The binding site on TsaE, a cyanobacterial tRNA threonylcarbamoyladenosine biosynthesis protein, mixes nonpolar side chains with charged groups and stretches of loop. A binder has to cover the nonpolar surface while giving partners to the polar atoms that it shields from water. Here a helical minibinder of 84 residues is varied against this site. All structures and effects come from computation, and none is measured by experiment.

Target sequence: MTSSLWLPNLQATQALGVTLGETLSPGTVILLTGDLGSGKTTLIQSLGQGLGITDVIVSPTFTLIQEYPEGRVPLYHFDLYRLTPPEVAELHPELYWQGTEIPLGIVAIEWPEQLSQWPSDYLQLRLSHRDNGRQLDWHHQGKGNIPPPLLSL

Starting binder sequence: EEEEELELQFEVILKDIERLLDRMERLKEEIKNDPGNKEKLRRRYKRDKILFEYQLPNLPEVLREMEDDDDDDDDRRDRRRRRR

Backbone model:
């Protein structure tokens, strides 16, 4: 299913993130797209807040994968900007959503274009500038439920 | 500003390196003590090693920017360990 949501200000982006953090099921994979400065990191920081994470959340530009095991469920934050698809494949990102070796949590991937293969179940969020705020375009693929905050019409 | 962002990235990298090395050491012990899960544990170890090795080229540059300029040419033997 595909739709759009208007985020008129920073507070709206933060509120969405907190609600997602409070409600998303473990095993959810979020694929974040959008230009630099579009609000992706703000959304992830607010998601962490909704999960109850107290550690500082920053884009893992150099660490590639940051794991936050505290909170309601774990958060696994990826930044793939600096990698090629073959390099990403060597990290075996699928382990984070298969549920066999790594405890399931919320996976948030910045620059998912570098994945060589997308998961069968995912939530794609695209943030873009619009007027004085942000537009969130979202696409849900797979058998999971659509998070209720995205259905607010 | 930009210098504060570099310091935050440096702290994140150091914390992650320490976490990865500690986890890699624990995984080596688990492999010895749990042969039934040996392949799974080796796979996790190898991934942590890749993540650790990816960060190595970046760490010297970040450290150099925090410590290495002409006016502030402190080395580790000279003063307080370069303000770890």
């Amino acid at each position: 299913m595909t739709s759009s949501l208007w985020l008129p200000n920073l507070q709206a982006t933060q509120a969405l993130g907190v609600t997602l953090g409070e409600t998303l099921s473990p095993g959810t994979v979020i694929l974040l797209t959008g230009d630099l400065g579009s609000g992706k990191t703000t959304l992830i920081q607010s998601l962490g807040q909704g999960l109850g994470i107290t550690d500082v959340i920053v884009s893992p530009t150099f660490t590639l994968i940051q794991e936050y095991p505290e909170g309601r469920v774990p958060l696994y934050h990826f930044d793939l900007y600096r990698l090629t698809p073959p390099e990403v494949a060597e990290l075996h990102p699928e382990l984070y959503w298969q549920g066999t070796e790594i405890p399931l949590g919320i996976v948030a991937i910045e620059w998912p274009e570098q994945l060589s293969q997308w998961p069968s179940d995912y939530l794609q969020l695209r943030l873009s500038h619009r007027d004085n705020g942000r537009q969130l375009d979202w696409h849900h693929q797979g058998k999971g439920n659509i998070p209720p905050p995205l259905l607010s019409l | 500003e930009e210098e504060e962002e570099l310091e935050l990235q440096f702290e994140v990298i150091l914390k992650d390196i320490e976490r990865l090395l500690d986890r890699m050491e624990r995984l080596k012990e688990e492999i010895k003590n749990d042969p039934g899960n040996k392949e799974k544990l080796r796979r996790r170890y190898k991934r942590d090693k890749i993540l650790f090795e990816y960060q190595l080229p970046n760490l010297p540059e970040v450290l150099r920017e925090m410590e290495d300029d002409d006016d502030d040419d402190d080395d580790r033997r000279d003063r307080r360990r370069r303000r770890r």

The starting design contacts the target through its first two helices and is the initial running best.

## Mutant 1

The binder substitutions are D to T at position 16, L to H at position 51 and R to F at position 83. In helix 1, D16 touches target T63 and hydrogen-bonds to Q66. In helix 2, L51 rests on target L64, I65 and L91, while R83 in helix 3 has no lasting contact.

The predicted binding outlook is positive, and this mutant becomes the running best. T16 keeps the aspartate's contacts. H51 stays against target I65 and L91 and hydrogen-bonds to the T63 backbone, as binder Q55 now does too. F83 remains unengaged. Better pairing of the target backbone may help, but no substitution is isolated.

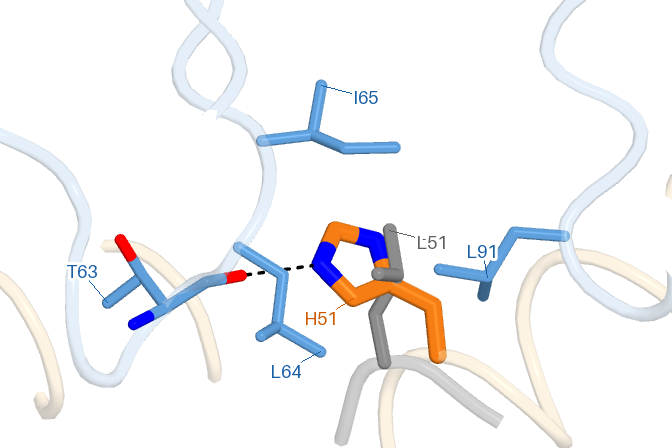
L to H at binder position 51 near target T63, L64, I65 and L91, with the old side chain gray, the new one orange and target residues blue. Here and below, any dashes link polar atoms that lie close in one sampled model; the text counts only contacts that most of the models share.

## Mutant 2

R to F at position 82 replaces a helix 3 residue with no stable target contact. The substitution seems to leave predicted complex formation about the same and is not kept. Binder F82 makes a backbone hydrogen bond to target R82, with no evident benefit.

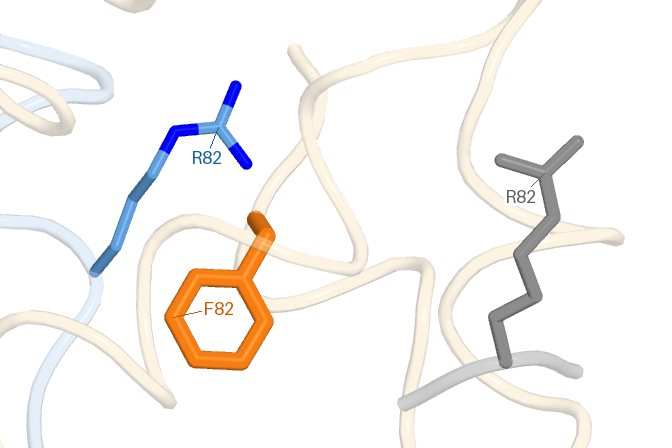
R to F at binder position 82 near target R82, with the old binder overlaid on the new pose.

## Mutant 3

This mutant combines L to M at position 8, T to R at position 16 and E to S at position 61. L8 touches target V58, T16 meets T63 and Q66, and E61 forms a salt bridge with target R82.

According to the prediction, it binds far worse than the running best and is dropped. No reliable pose emerges. Crowding by the long arginine and loss of the salt bridge are both possible causes.

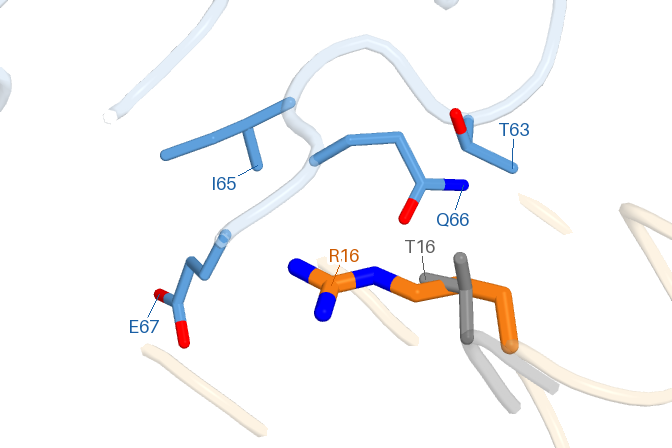
T to R at binder position 16, with target T63, I65, Q66 and E67.

## Mutant 4

The substitutions are R to H at position 23, R to H at position 44 and H to Y at position 51. R23 pairs with target E67, R44 touches E101, and H51 contacts the T63 backbone, I65 and L91.

Predicted binding deteriorates sharply, and the running best stands. The complex cannot be modelled with confidence. Mostly neutral histidines replace positive charges near glutamates, and tyrosine may be too large at position 51.

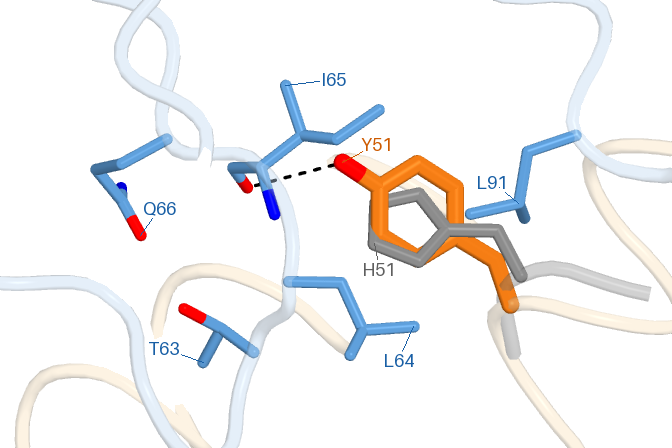
H to Y at binder position 51, with target T63, L64, I65, Q66 and L91.

## Mutant 5

Here the binder receives Q to S at position 9, R to W at position 47 and Y to K at position 54. Q9 touches target F62 and hydrogen-bonds to the S59 backbone. R47 touches and hydrogen-bonds to target L91 (through its backbone) and Y96. Y54 lies against L64, E87 and L91 and hydrogen-bonds to E90.

The computed outlook is strongly negative, so none is retained. Without a dependable pose the cause is uncertain, though the changes disturb hydrogen bonds on both helices and may put a charge against leucines.

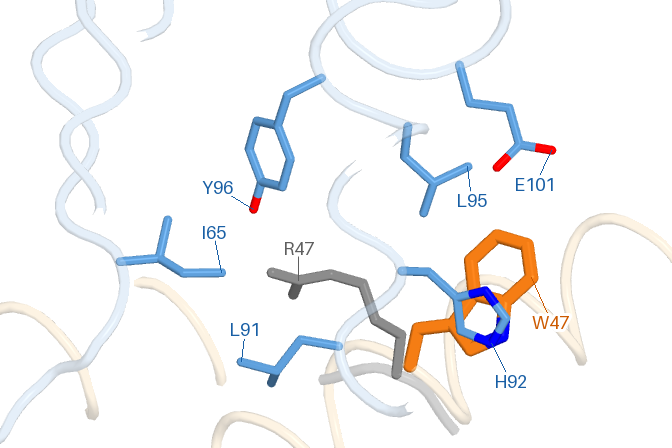
R to W at binder position 47, with target I65, L91, H92, L95, Y96 and E101.

## Mutant 6

I to G at position 13 removes a helix 1 side chain that rests on target F62 and T63. In the model, this disfavors complex formation relative to the running best, and I13 stays. G13 only grazes T63. The likely cost is lost nonpolar packing, perhaps compounded by glycine's poor fit to a helix.

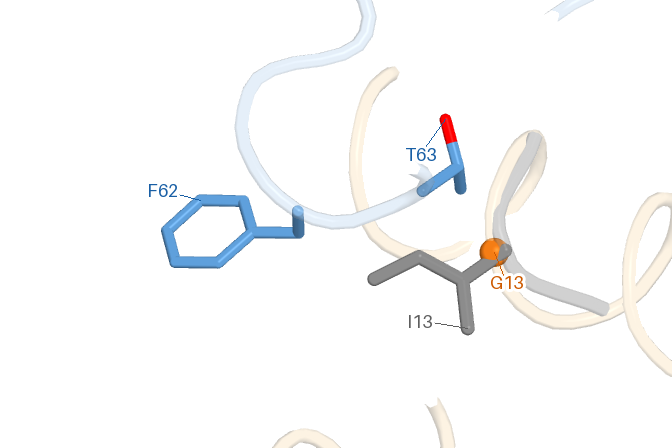
I to G at binder position 13, with target F62 and T63.

## Mutant 7

Helix 2 receives R to L at position 47, I to Q at position 50 and Y to L at position 54. R47 engages target L91 and Y96, I50 touches E90, and Y54 contacts L64, E87, E90 and L91.

The mutant is predicted to bind worse than the running best and is set aside. L47 touches only target Y96, Q50 hardly reaches E90, and L54 rests on L64 and L91. The hydrogen bonds from positions 47 and 54 disappear, and binder H51 leaves L91. The loss may reflect this combined thinning of contacts.

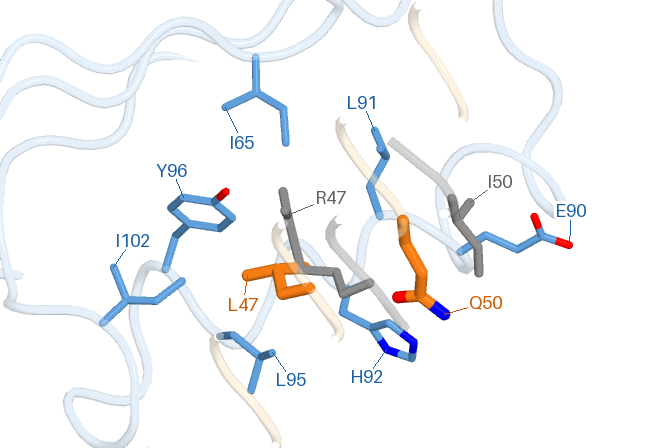
R to L at binder position 47 and I to Q at position 50, with target I65, E90, L91, H92, L95, Y96 and I102.

## Mutant 8

The substitutions are L to A at position 8, T to Y at position 16 and E to I at position 61. The original residues contact target V58, the T63 and Q66 pair, and R82, respectively.

Computed binding falls steeply, with no trustworthy pose, and the mutant is discarded. As in mutant 3, position 16 grows and position 61 loses its charge while position 8 also changes, so their effects cannot be separated.

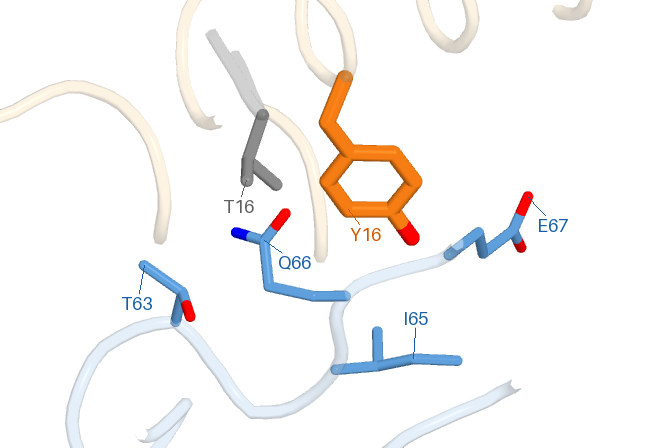
T to Y at binder position 16, with target T63, I65, Q66 and E67.

## Mutant 9

R to Q at position 81 alters a helix 3 residue without a persistent target contact. The predicted outlook is neutral, and the running best is unchanged. Q81 is equally unengaged, which probably explains the result.

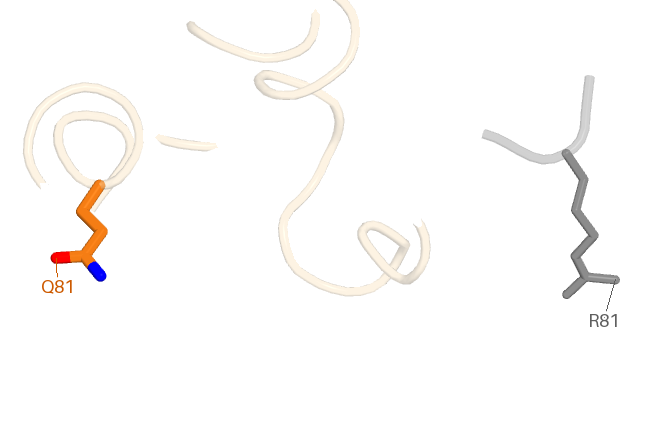
R to Q at binder position 81, with the old binder overlaid on the new pose and no target residue close enough to draw.

## Mutant 10

Q to V at position 55 replaces a helix 2 residue that touches target T63 and hydrogen-bonds to its backbone. The substitution strongly favors complex formation in the prediction, and this mutant becomes the running best.

V55 gives up the hydrogen bond and nestles against target T63 and L64. Binder V12 now reaches target V58, and Y54 shifts from target L64 to L83. A compact nonpolar side chain apparently suits this spot better than a flexible amide, perhaps because H51 already pairs with the T63 backbone.

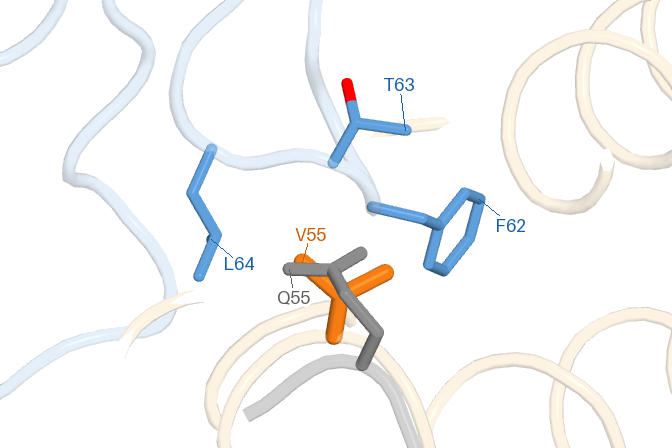
Q to V at binder position 55, with target F62, T63 and L64.

## Mutant 11

This mutant carries H to F at position 51, V to A at position 55 and R to I at position 76. H51 hydrogen-bonds to the target T63 backbone and touches L64, I65 and L91. V55 covers T63 and L64, and R76 has no regular contact.

Modelled binding is far worse than for the running best, which remains in place. No credible pose is found. Phenylalanine cannot supply histidine's hydrogen bond and alanine fills less space than valine, so either could contribute.

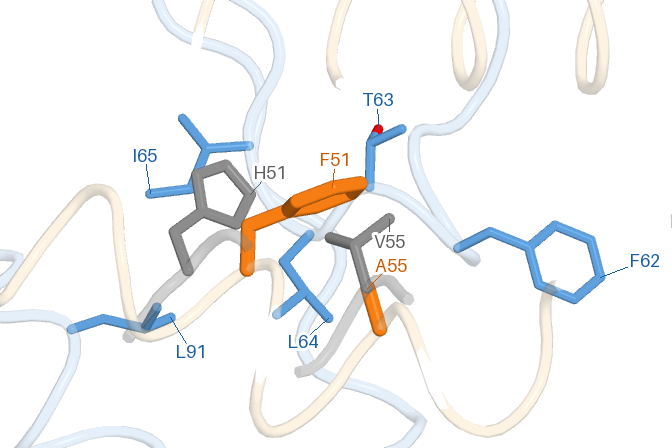
H to F at binder position 51 and V to A at position 55, with target F62, T63, L64, I65 and L91.

## Mutant 12

The substitutions, all in helix 2, are R to Q at position 44, Y to L at position 54 and V to L at position 62. R44 brushes target E101, Y54 touches L83 and E87 and hydrogen-bonds to E90, and V62 rests on target F62.

Predicted binding improves, and all three are carried into the new running best. Q44 still only brushes target E101, and L62 stays on F62. L54 loses the hydrogen bond but adds L91 to its contacts, while binder R47 no longer packs against L91. Better nonpolar fit is plausible, but L54 also appears in the weaker mutant 7, so the credit belongs to the combination.

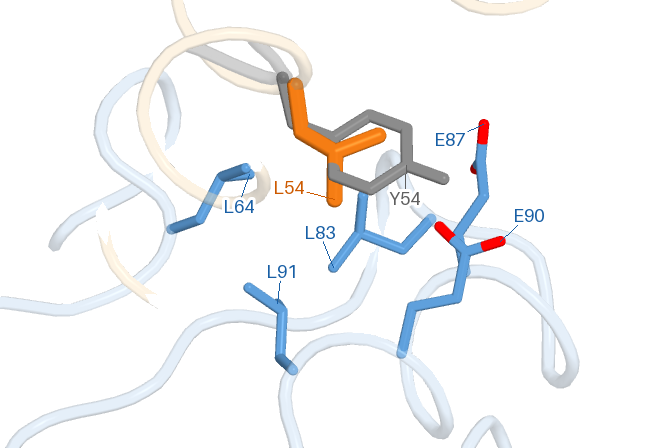
Y to L at binder position 54, with target L64, L83, E87, E90 and L91.

## Mutant 13

The binder receives H to V at position 51, N to M at position 58 and R to G at position 81. H51 and N58 hydrogen-bond to the backbones of target T63 and F62, respectively. H51 also touches I65 and L91, and N58 also touches F62 and hydrogen-bonds to target R82. R81 is unengaged.

The predicted outlook is very unfavorable, and the mutant is not adopted. V51 scarcely reaches its neighbors, M58 lies on target F62 and R82 without hydrogen bonds, and G81 stays free. Binder Q9 also loses its bond to S59. Unpaired backbone groups in the target loop are a likely cost.

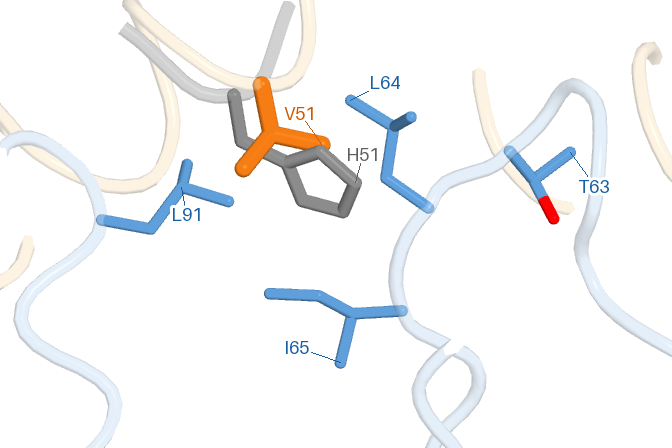
H to V at binder position 51, with target T63, L64, I65 and L91.

## Mutant 14

The substitutions are E to K at position 5, I to V at position 13 and R to F at position 82. E5 grazes target V58, I13 touches T63, and binder R82 has no lasting contact.

Computed complex formation is essentially unaffected, and the running best is retained. K5 and F82 make no stable contacts, while V13 touches target F62 and T63. Unlike glycine, valine appears to preserve enough packing here.

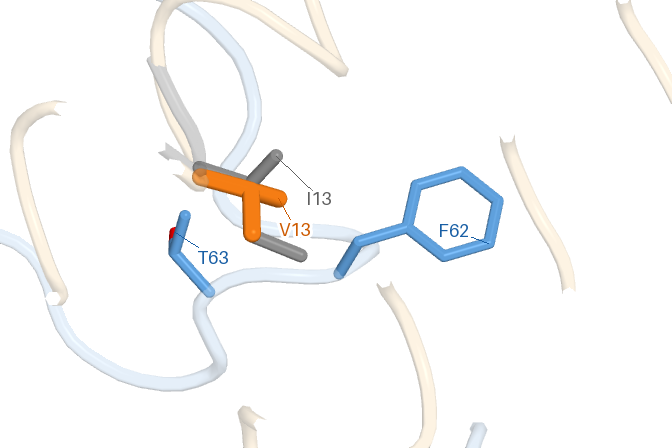
I to V at binder position 13, with target F62 and T63.

## Mutant 15

This mutant combines E to A at position 5, R to I at position 23 and N to Y at position 58. E5 lightly touches target V58, R23 pairs with E67, and N58 hydrogen-bonds to the F62 backbone and R82.

It is expected to bind far worse than the running best and is dropped. A5 rests on target V58, but I23 loses the salt bridge. Y58 touches target F62 and R82 and hydrogen-bonds to the R82 backbone instead. Binder T16 loses T63 and Q66, while L6, L8 and Q9 make new contacts, suggesting that helix 1 shifts to a poorer position.

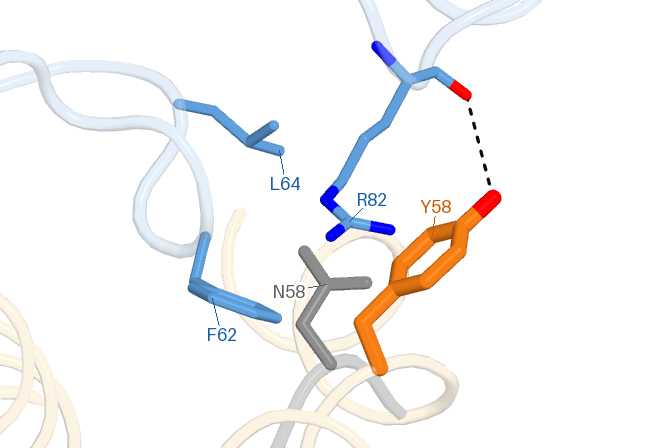
N to Y at binder position 58, with target F62, L64 and R82.

## Mutant 16

R to Q at position 81 recurs on the current running best, where R81 still has no stable contact. Predicted binding persists about unchanged, and the substitution is not kept. Q81 again leaves the target alone.

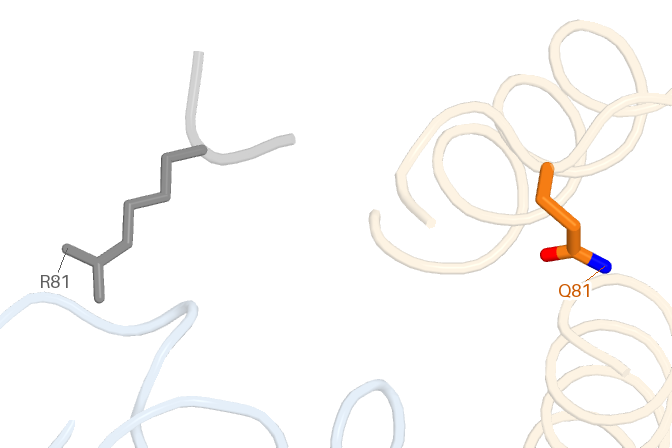
R to Q at binder position 81, with the old binder superimposed on the new pose and no target residue near enough to show.

## Mutant 17

The substitutions are I to L at position 17, E to D at position 61 and R to S at position 77. Only E61 steadily engages the target, through its salt bridge with R82.

The computed outlook is neutral, so the running best stays. D61 keeps the bridge, and L17 and S77 remain unengaged. The shorter acid apparently serves about as well.

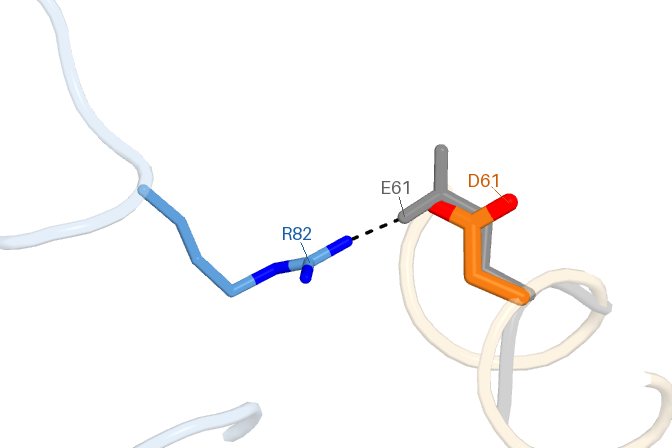
E to D at binder position 61, with target R82.

## Mutant 18

The binder receives R to E at position 23, R to G at position 47 and L to Q at position 62. R23 pairs with target E67, R47 rests on L95, and L62 touches F62.

In the prediction, these changes strongly disfavor complex formation, and they are not kept. None of the new residues holds a target contact, and binder Q9 loses its bond to S59. Repulsion between binder E23 and target E67 may add to the lost packing.

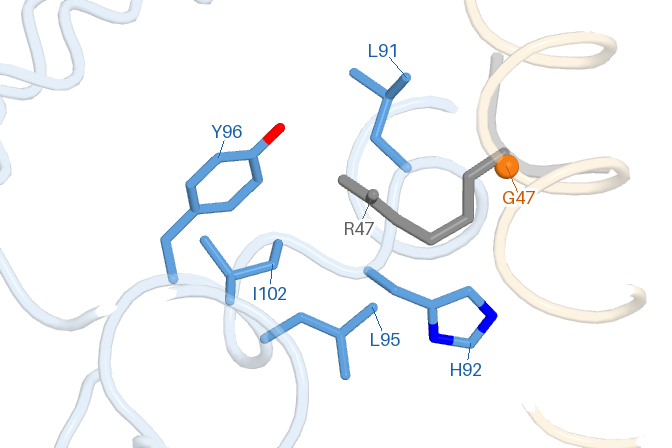
R to G at binder position 47, with target L91, H92, L95, Y96 and I102.

## What the predictions favor

The overall best is mutant 12, which includes the substitutions of mutants 1 and 10. It has a confidently modelled interface and is predicted to bind far better than the starting design.

Final binder sequence: EEEEELELQFEVILKTIERLLDRMERLKEEIKNDPGNKEKLRRQYKRDKIHFELVLPNLPELLREMEDDDDDDDDRRDRRRRFR

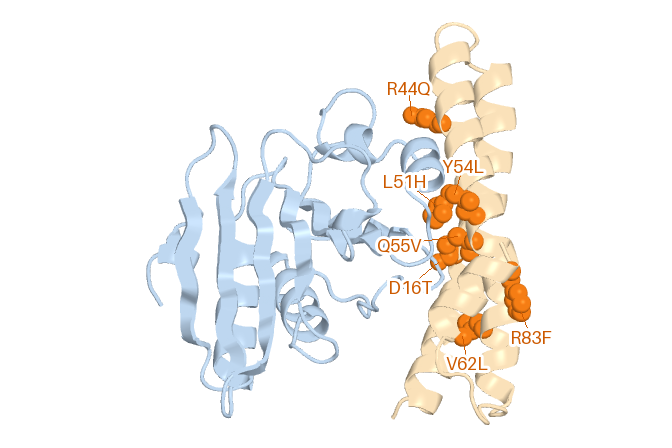
The final complex, with the target pale blue, the binder pale orange and side chains that differ from the start as orange spheres.

The predictions favor compact nonpolar side chains against the target loop from F62 to L64. Single substitutions support valine over glutamine at binder position 55 and isoleucine over glycine at position 13, where valine also seems tolerated. Binder L54 against target L83 and L91, and L62 against target F62, extend this packing, though they are supported only in combination.

The same loop appears to want hydrogen-bond partners for its backbone, which binder H51 and N58 provide, with Q9 serving target S59. Binder T16 offers a small polar group to target Q66. Around these, the favored designs keep a positive charge at position 23 for target E67, an acid at position 61 for target R82, and a long arginine at position 47 near target L95. Binder R43 also pairs with target E101 but is never varied.

The mutants with poorer predicted binding suggest avoiding large residues at position 16, aromatic or aliphatic replacements for H51 and N58, glycine at packing positions, and loss of the salt bridges. Most of these warnings rest on combined substitutions. Changes at binder positions 81 and 82 in helix 3 offer no predicted gain on their own.